# Sequence changes in a nanobody designed against a PemK/MazF toxin

The target was a type II toxin-antitoxin system PemK/MazF family toxin from Alphaproteobacteria.

Target sequence: MPTFEVGQIVSVPFPYVEVTTTRRRPALVVSQGLGDNNALVWVLMITSSDNRAWPGDVIIPEKSAVTGLRSSSVVRTAKIATVEASAVRAIGKLEPDTMTTVRDALRTALWL

Starting nanobody, numbered sequentially: EVQLVESGGGLVQAGGSLRLSCVASGITLKDKLLAWYRQPPGNERDWVATIIRDRTVYADSVKGRFTVSRDNAKNTLYLQMNSLEPEDTATYYCWDVDDDIWGQGTLVTVSS

A model of the two together, with the target as the first chain:
Amino acid sequence: MPTFEVGQIVSVPFPYVEVTTTRRRPALVVSQGLGDNNALVWVLMITSSDNRAWPGDVIIPEKSAVTGLRSSSVVRTAKIATVEASAVRAIGKLEPDTMTTVRDALRTALWL
Amino acid sequence: EVQLVESGGGLVQAGGSLRLSCVASGITLKDKLLAWYRQPPGNERDWVATIIRDRTVYADSVKGRFTVSRDNAKNTLYLQMNSLEPEDTATYYCWDVDDDIWGQGTLVTVSS
């Protein structure tokens, strides 16, 4: 089982089982292990900045060598998902300044 | 048939260097999001490094010592490991993140 930590950019399975491919999507880890035996984790989905912007999107700087993303992307803070911790596979990490912006957006959305 | 085959593992003294190769067949590695992982004996698989195009990102534990590269003409991913330490002992895997394909691994043992 791969290890993970908050602030990592990870690859997660796309749950669309009718498609012939095992699509994986980029996401940002925002929690520790959760639930029974820490088997679950919360992630925010990452999508291309070419898509229509949503309120709360956090831009990932293009020149971030620490992200492991192939293109200009945003953290879509409105798209939180619960995934199996065993399915999370690290591919990079978010810069601390950007992670602070994400944390602030989450606090606002969660009324914390 | 799609395969990734790692090679180049072996026994090396601490402070030494080793270069791992991951040769792909059935797919082209050009423009793929590719990663190296390692699994120490009795432990979980850990992310080591990711490469996409000309961008690389490394786990903190290997930064400055390991270098990932890709030779598109040979359809091969490389991991150059310098200044090896006993804690680098692990089975090393290459991973095609886009296609979710793993190699079978190559064992690296670093003796003190």

All structures and outcomes were computed rather than measured, so every statement about binding is a prediction.

1. The first change, T50→W in CDR2, replaced a threonine that lay against target I91 and hydrogen-bonded to its backbone. The mutant ranked far lower than the starting design. The model could not place it reliably, suggesting that tryptophan was too bulky for this site.

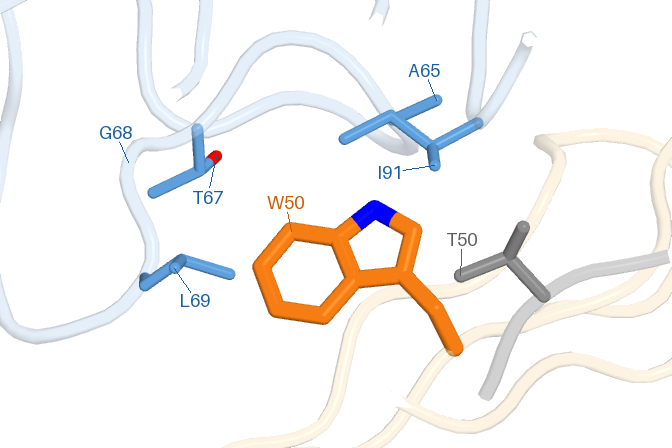
T50→W, with the old side chain in gray, the new one in orange and target residues, including L69 and I91, in blue. The close-ups each come from a single predicted structure, whose polar contacts are dashed; a bond that most other predictions lack is treated as absent in the text.

2. I52→Y + D99→T altered a CDR2 isoleucine resting on target R70 and a CDR3 aspartate with no stable contact. Predicted affinity increased, and both changes were kept. Y52 still met R70, T99 made no lasting contact, and binder V57 shifted from target V66 to T67. The aromatic ring may have suited the arginine, but neither change was tested alone.

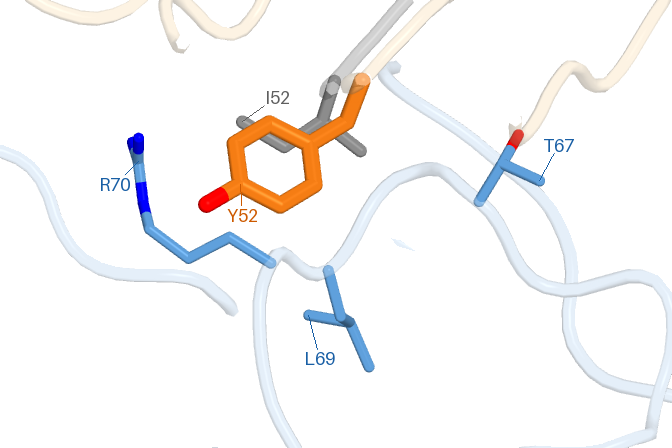
I52→Y beside target T67, L69 and R70.

3. D98→L removed a CDR3 salt bridge to target R70. The mutant came out ahead in the prediction and became the best design so far. L98 only grazed target T22, R23 and R24, but binder Y52 gained packing and a hydrogen bond to the backbone at target G68, while binder V57 returned to target V66. The benefit may have come from this resettling of CDR2.

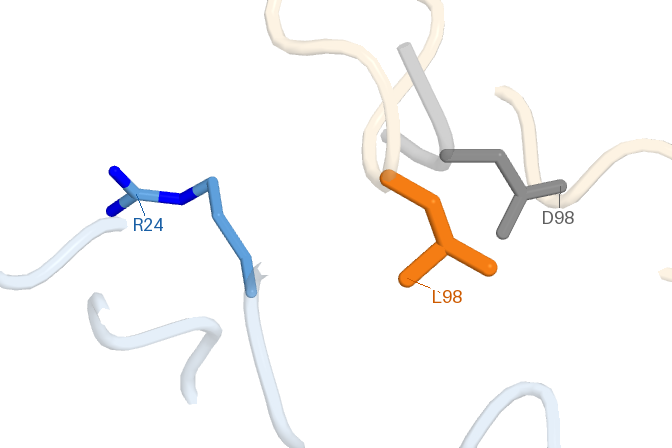
D98→L near target R24, with the old binder laid onto the new pose.

4. L98→Y put an aromatic ring in place of that lightly engaged leucine. The ranking was about level, and leucine stayed. Y98 lay against target R24 and hydrogen-bonded to the backbone of T67, so added contacts did not by themselves bring a predicted gain.

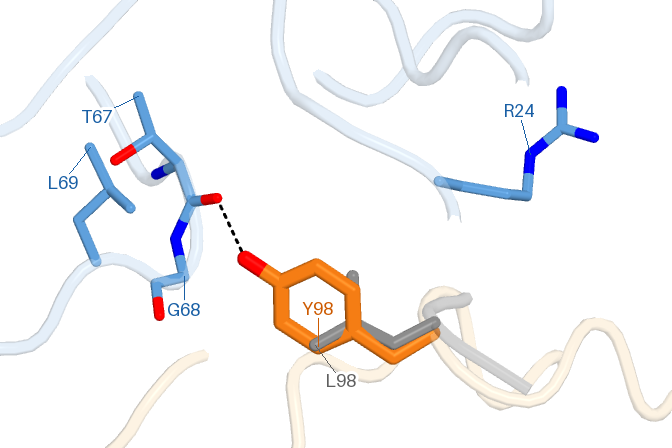
L98→Y among target R24, T67, G68 and L69.

5. L33→G removed a CDR1 side chain that covered target T67 and G68. By the model, this mutant was far less likely to bind. G33 made no stable contact, and binder Y52 lost its hydrogen bond to G68. A new salt bridge between binder D100 and target R24 apparently could not replace the leucine's nonpolar packing.

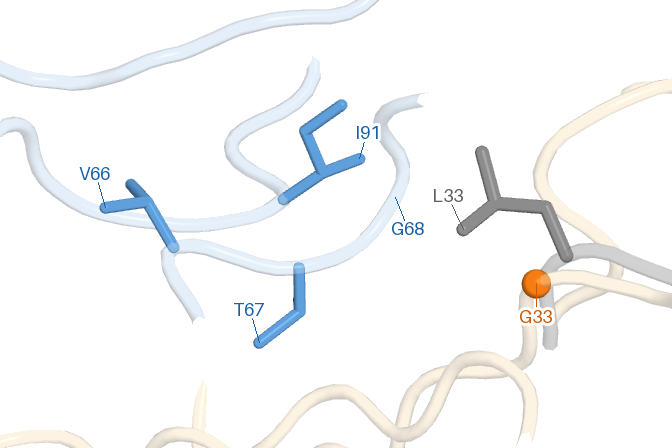
L33→G near target V66, T67, G68 and I91.

6. R55→L + W95→D replaced a CDR2 arginine, salt-bridged and hydrogen-bonded to target E62, and a CDR3 tryptophan lying against target R89. The mutant ranked higher, and both changes were carried forward. L55 settled against target K63 and V66, while D95 only brushed R89. Binder Y52 gained a hydrogen bond to the backbone of target L69, and binder L98 reached target R25. Nonpolar packing at 55 or a negative charge near R89 could each have helped.

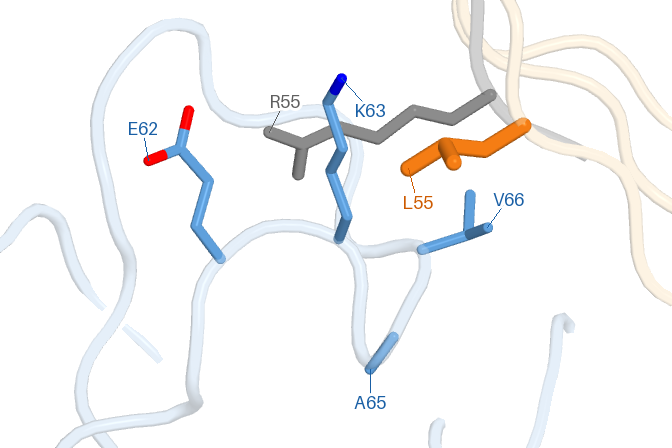
R55→L beside target E62, K63, A65 and V66.

7. L55→I + V97→L reshaped the CDR2 leucine on target K63 and V66 and the CDR3 valine on target I91. Predicted affinity decreased sharply relative to the best design so far. No dependable binding mode emerged. Both changes preserved hydrophobicity, so shape probably mattered at one or both sites.

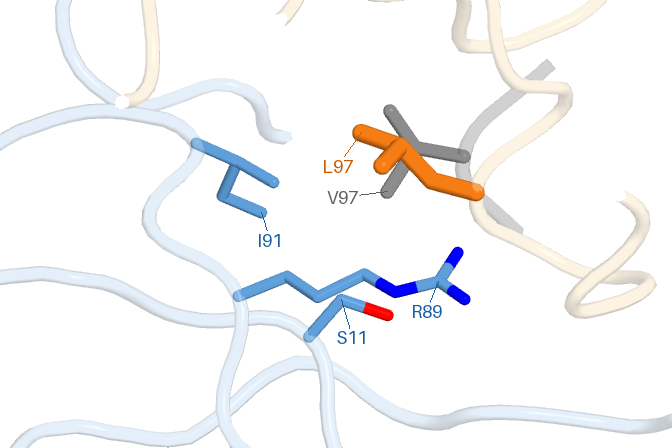
V97→L near target S11, R89 and I91.

8. Y52→P + D54→S, both in CDR2, replaced the tyrosine spanning target V66, G68 and L69 and an aspartate grazing K63. The mutant came out far behind in the prediction. P52 touched only G68, S54 had no stable partner, and binder L33 and L55 lost target T67 and K63, respectively. Loss of the aromatic ring, or proline's constraint on the backbone, was a plausible cause.

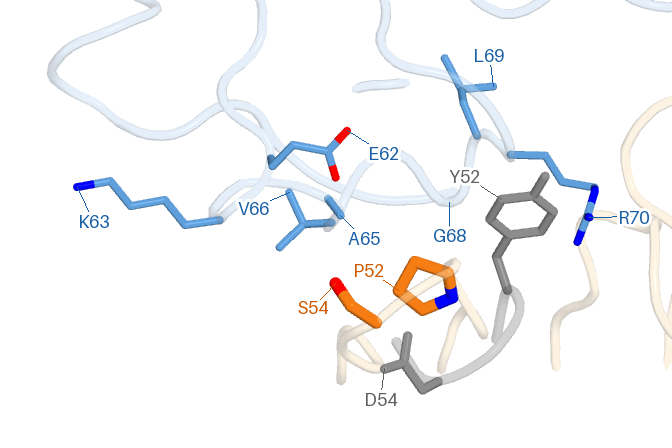
Y52→P + D54→S with target residues including K63, V66, G68 and L69.

9. D95→R + T99→G changed two CDR3 residues in slight contact with the target, the first at R89 and the second at T21 and R23. The mutant ranked far lower. Its placement was uncertain; arginine may have been repelled by R89, or glycine may have loosened the loop.

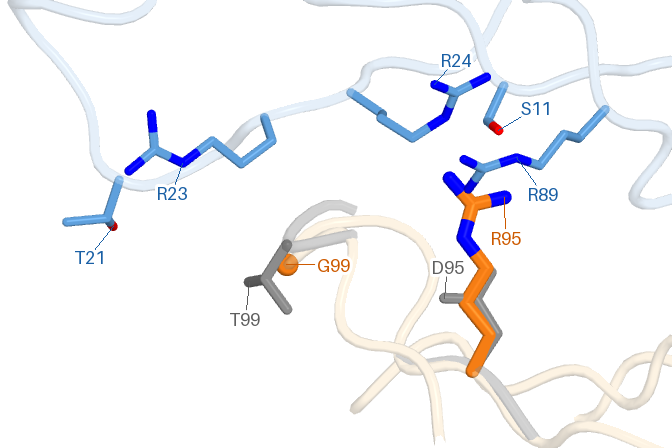
D95→R + T99→G near target T21, R23 and R89, with the mutant laid onto the earlier design's pose.

10. Y52→P + L98→I replaced the tyrosine on target V66, G68 and L69, along with the leucine that touched target R25 and formed backbone hydrogen bonds with R23 and R24. Predicted affinity decreased greatly. P52 met G68 and R70, while I98 kept only the bond to R24. A second setback with P52 cast suspicion on proline, without isolating it.

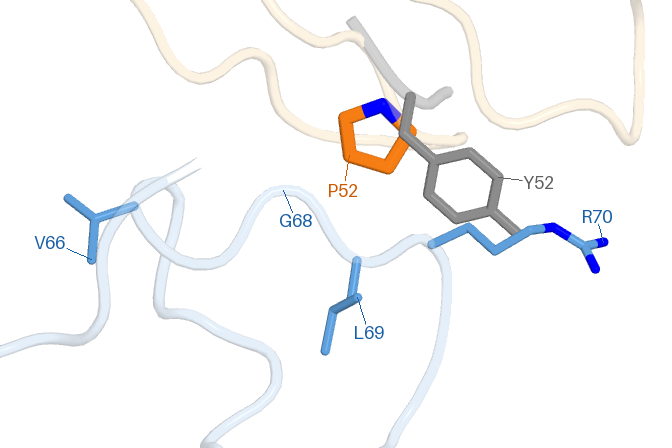
Y52→P beside target V66, G68, L69 and R70.

11. L98→M + T99→I altered the leucine running along target R23 to R25 and the threonine brushing T21 and R23. The model made binding far less likely. M98 lay against R24 without the backbone hydrogen bonds, and I99 had no lasting contact. Binder L33 also moved from target T67 to I91. Losing the backbone pairing may have been the main cost.

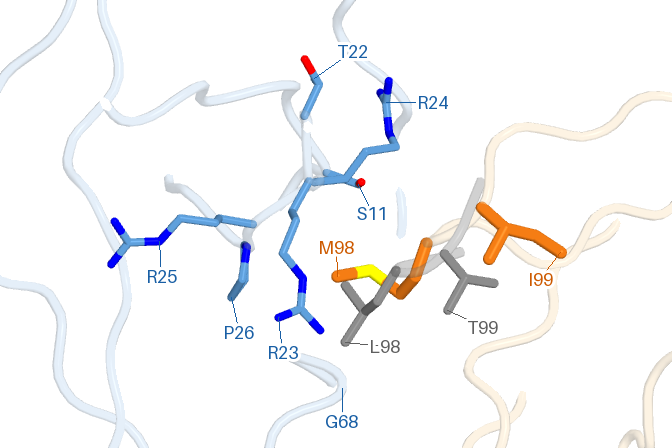
L98→M + T99→I along target T22 to P26.

12. L55→F + L98→Y exchanged both leucines, one on target K63 and V66 and the other along R23 to R25, for aromatics. The mutant fell far behind in the prediction. F55 only skimmed target E62 and V66, while Y98 spread over S11 and R24 to P26 but lost the backbone pairing. Y98 had been neutral in mutant 4, which pointed toward F55, although the background had since changed.

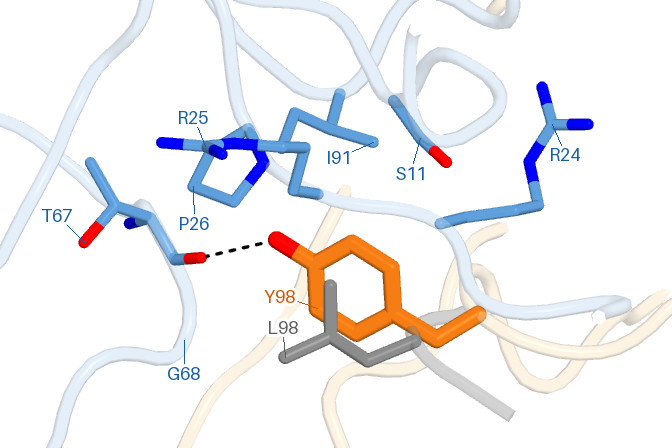
L98→Y among target S11, R24, R25, P26 and T67.

13. Y52→F removed the hydroxyl from the tyrosine that touched target V66, G68 and L69 and hydrogen-bonded to the L69 backbone. Predicted affinity was essentially unchanged, and tyrosine was retained. F52 still covered G68 and L69, suggesting that the ring mattered more than the hydrogen bond.

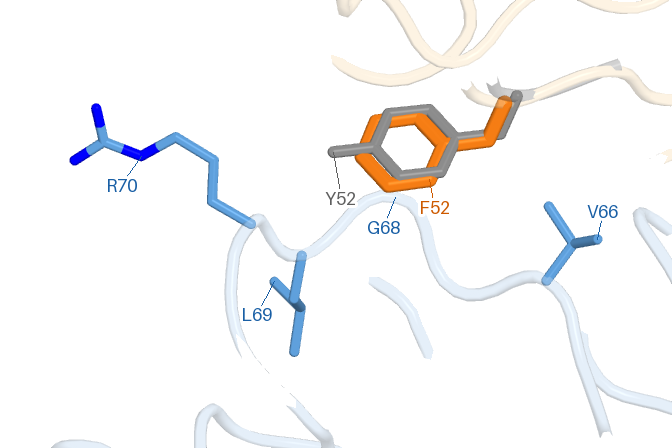
Y52→F beside target V66, G68, L69 and R70.

14. L33→P + L98→H replaced the CDR1 leucine on target T67 and G68 and the CDR3 leucine along R23 to R25. This mutant ranked far lower than the best design so far. No reliable complex was obtained, so contacts could not explain the result, though it echoed the cost of removing L33 in mutant 5.

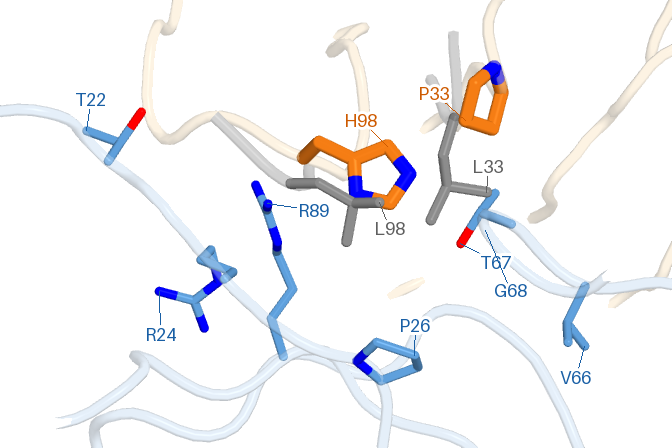
L33→P + L98→H with target residues including R24, P26, T67 and G68.

15. L55→W + L98→W enlarged the leucines facing target K63 and V66 and target R23 to R25. A large decrease in predicted affinity followed. W55 merely grazed target R70, and W98 covered S11, R24 to P26 and I91 without the backbone pairing. CDR3 gained polar contacts, but binder Y52 lost target L69, so the extra bulk may have unseated CDR2.

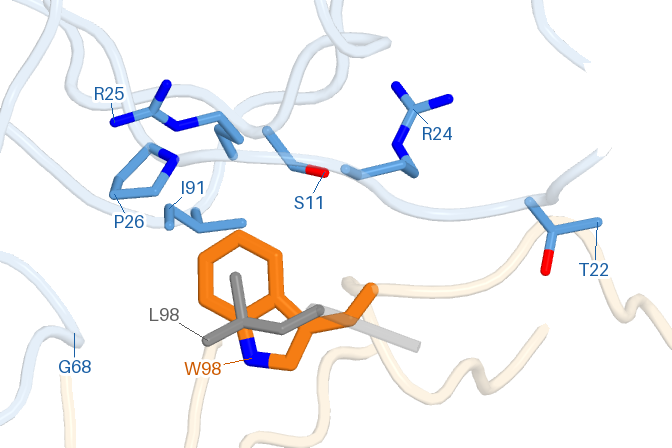
L98→W among target S11, R24, R25, P26 and I91.

16. V97→A + D100→N, both in CDR3, shortened the valine on target I91 and neutralized an aspartate that touched target R23 and R24 and formed a salt bridge with R89. The mutant was much less likely to bind, by the model. The A97 backbone hydrogen-bonded to target S11 and R89, and N100 to R24 and R89. These bonds apparently did not compensate for the lost packing, the lost charge, or both.

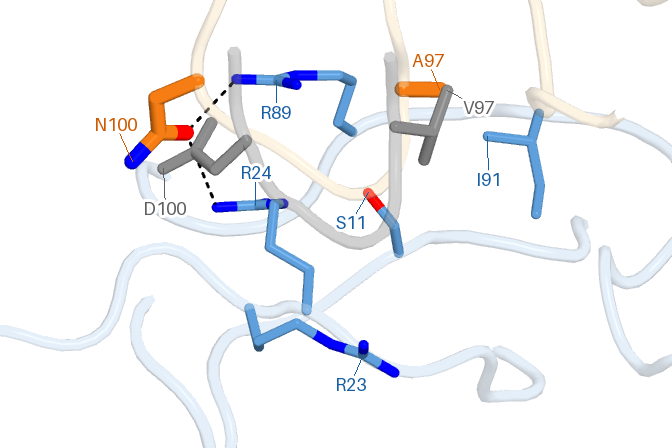
V97→A + D100→N near target S11, R24, R89 and I91.

The best design overall was mutant 6, which carried I52→Y + R55→L + W95→D + D98→L + D99→T. It ranked far higher than the starting nanobody, and its interface was predicted with confidence.

Final sequence: EVQLVESGGGLVQAGGSLRLSCVASGITLKDKLLAWYRQPPGNERDWVATIYRDLTVYADSVKGRFTVSRDNAKNTLYLQMNSLEPEDTATYYCDDVLTDIWGQGTLVTVSS

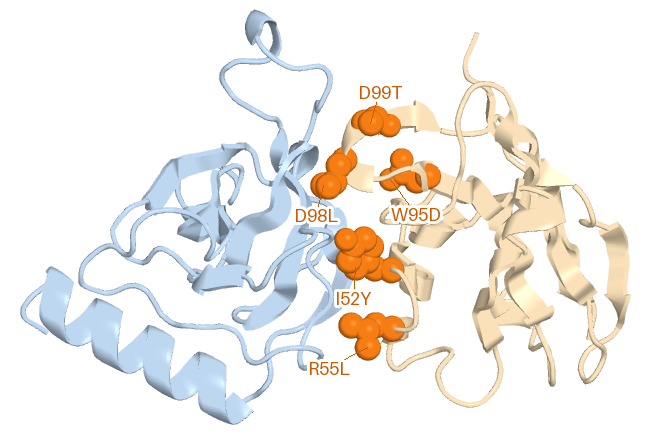
The final complex, with the target in pale blue, the binder in pale orange and side chains that differ from the start as orange spheres.

The predictions favored a binder that covered the target's K63 to L69 loop with largely nonpolar side chains: leucine at 33 and 55, valine at 57, and tyrosine or phenylalanine at 52. Compact binder residues T50 and V97 met target I91, while framework Y37, W47 and W102, never varied, lined the R89 to G92 strand. Facing the target's arginines, the favored CDR3 had aspartates at 95 and 100 and a leucine at 98 whose backbone paired with target R23 and R24.

The clearest things to avoid, by the model, were tryptophan at binder position 50 and loss of the side chain at 33. Paired changes also argued, less directly, against proline at 33 or 52, aromatics at 55, arginine at 95, resizing V97 and neutralizing D100.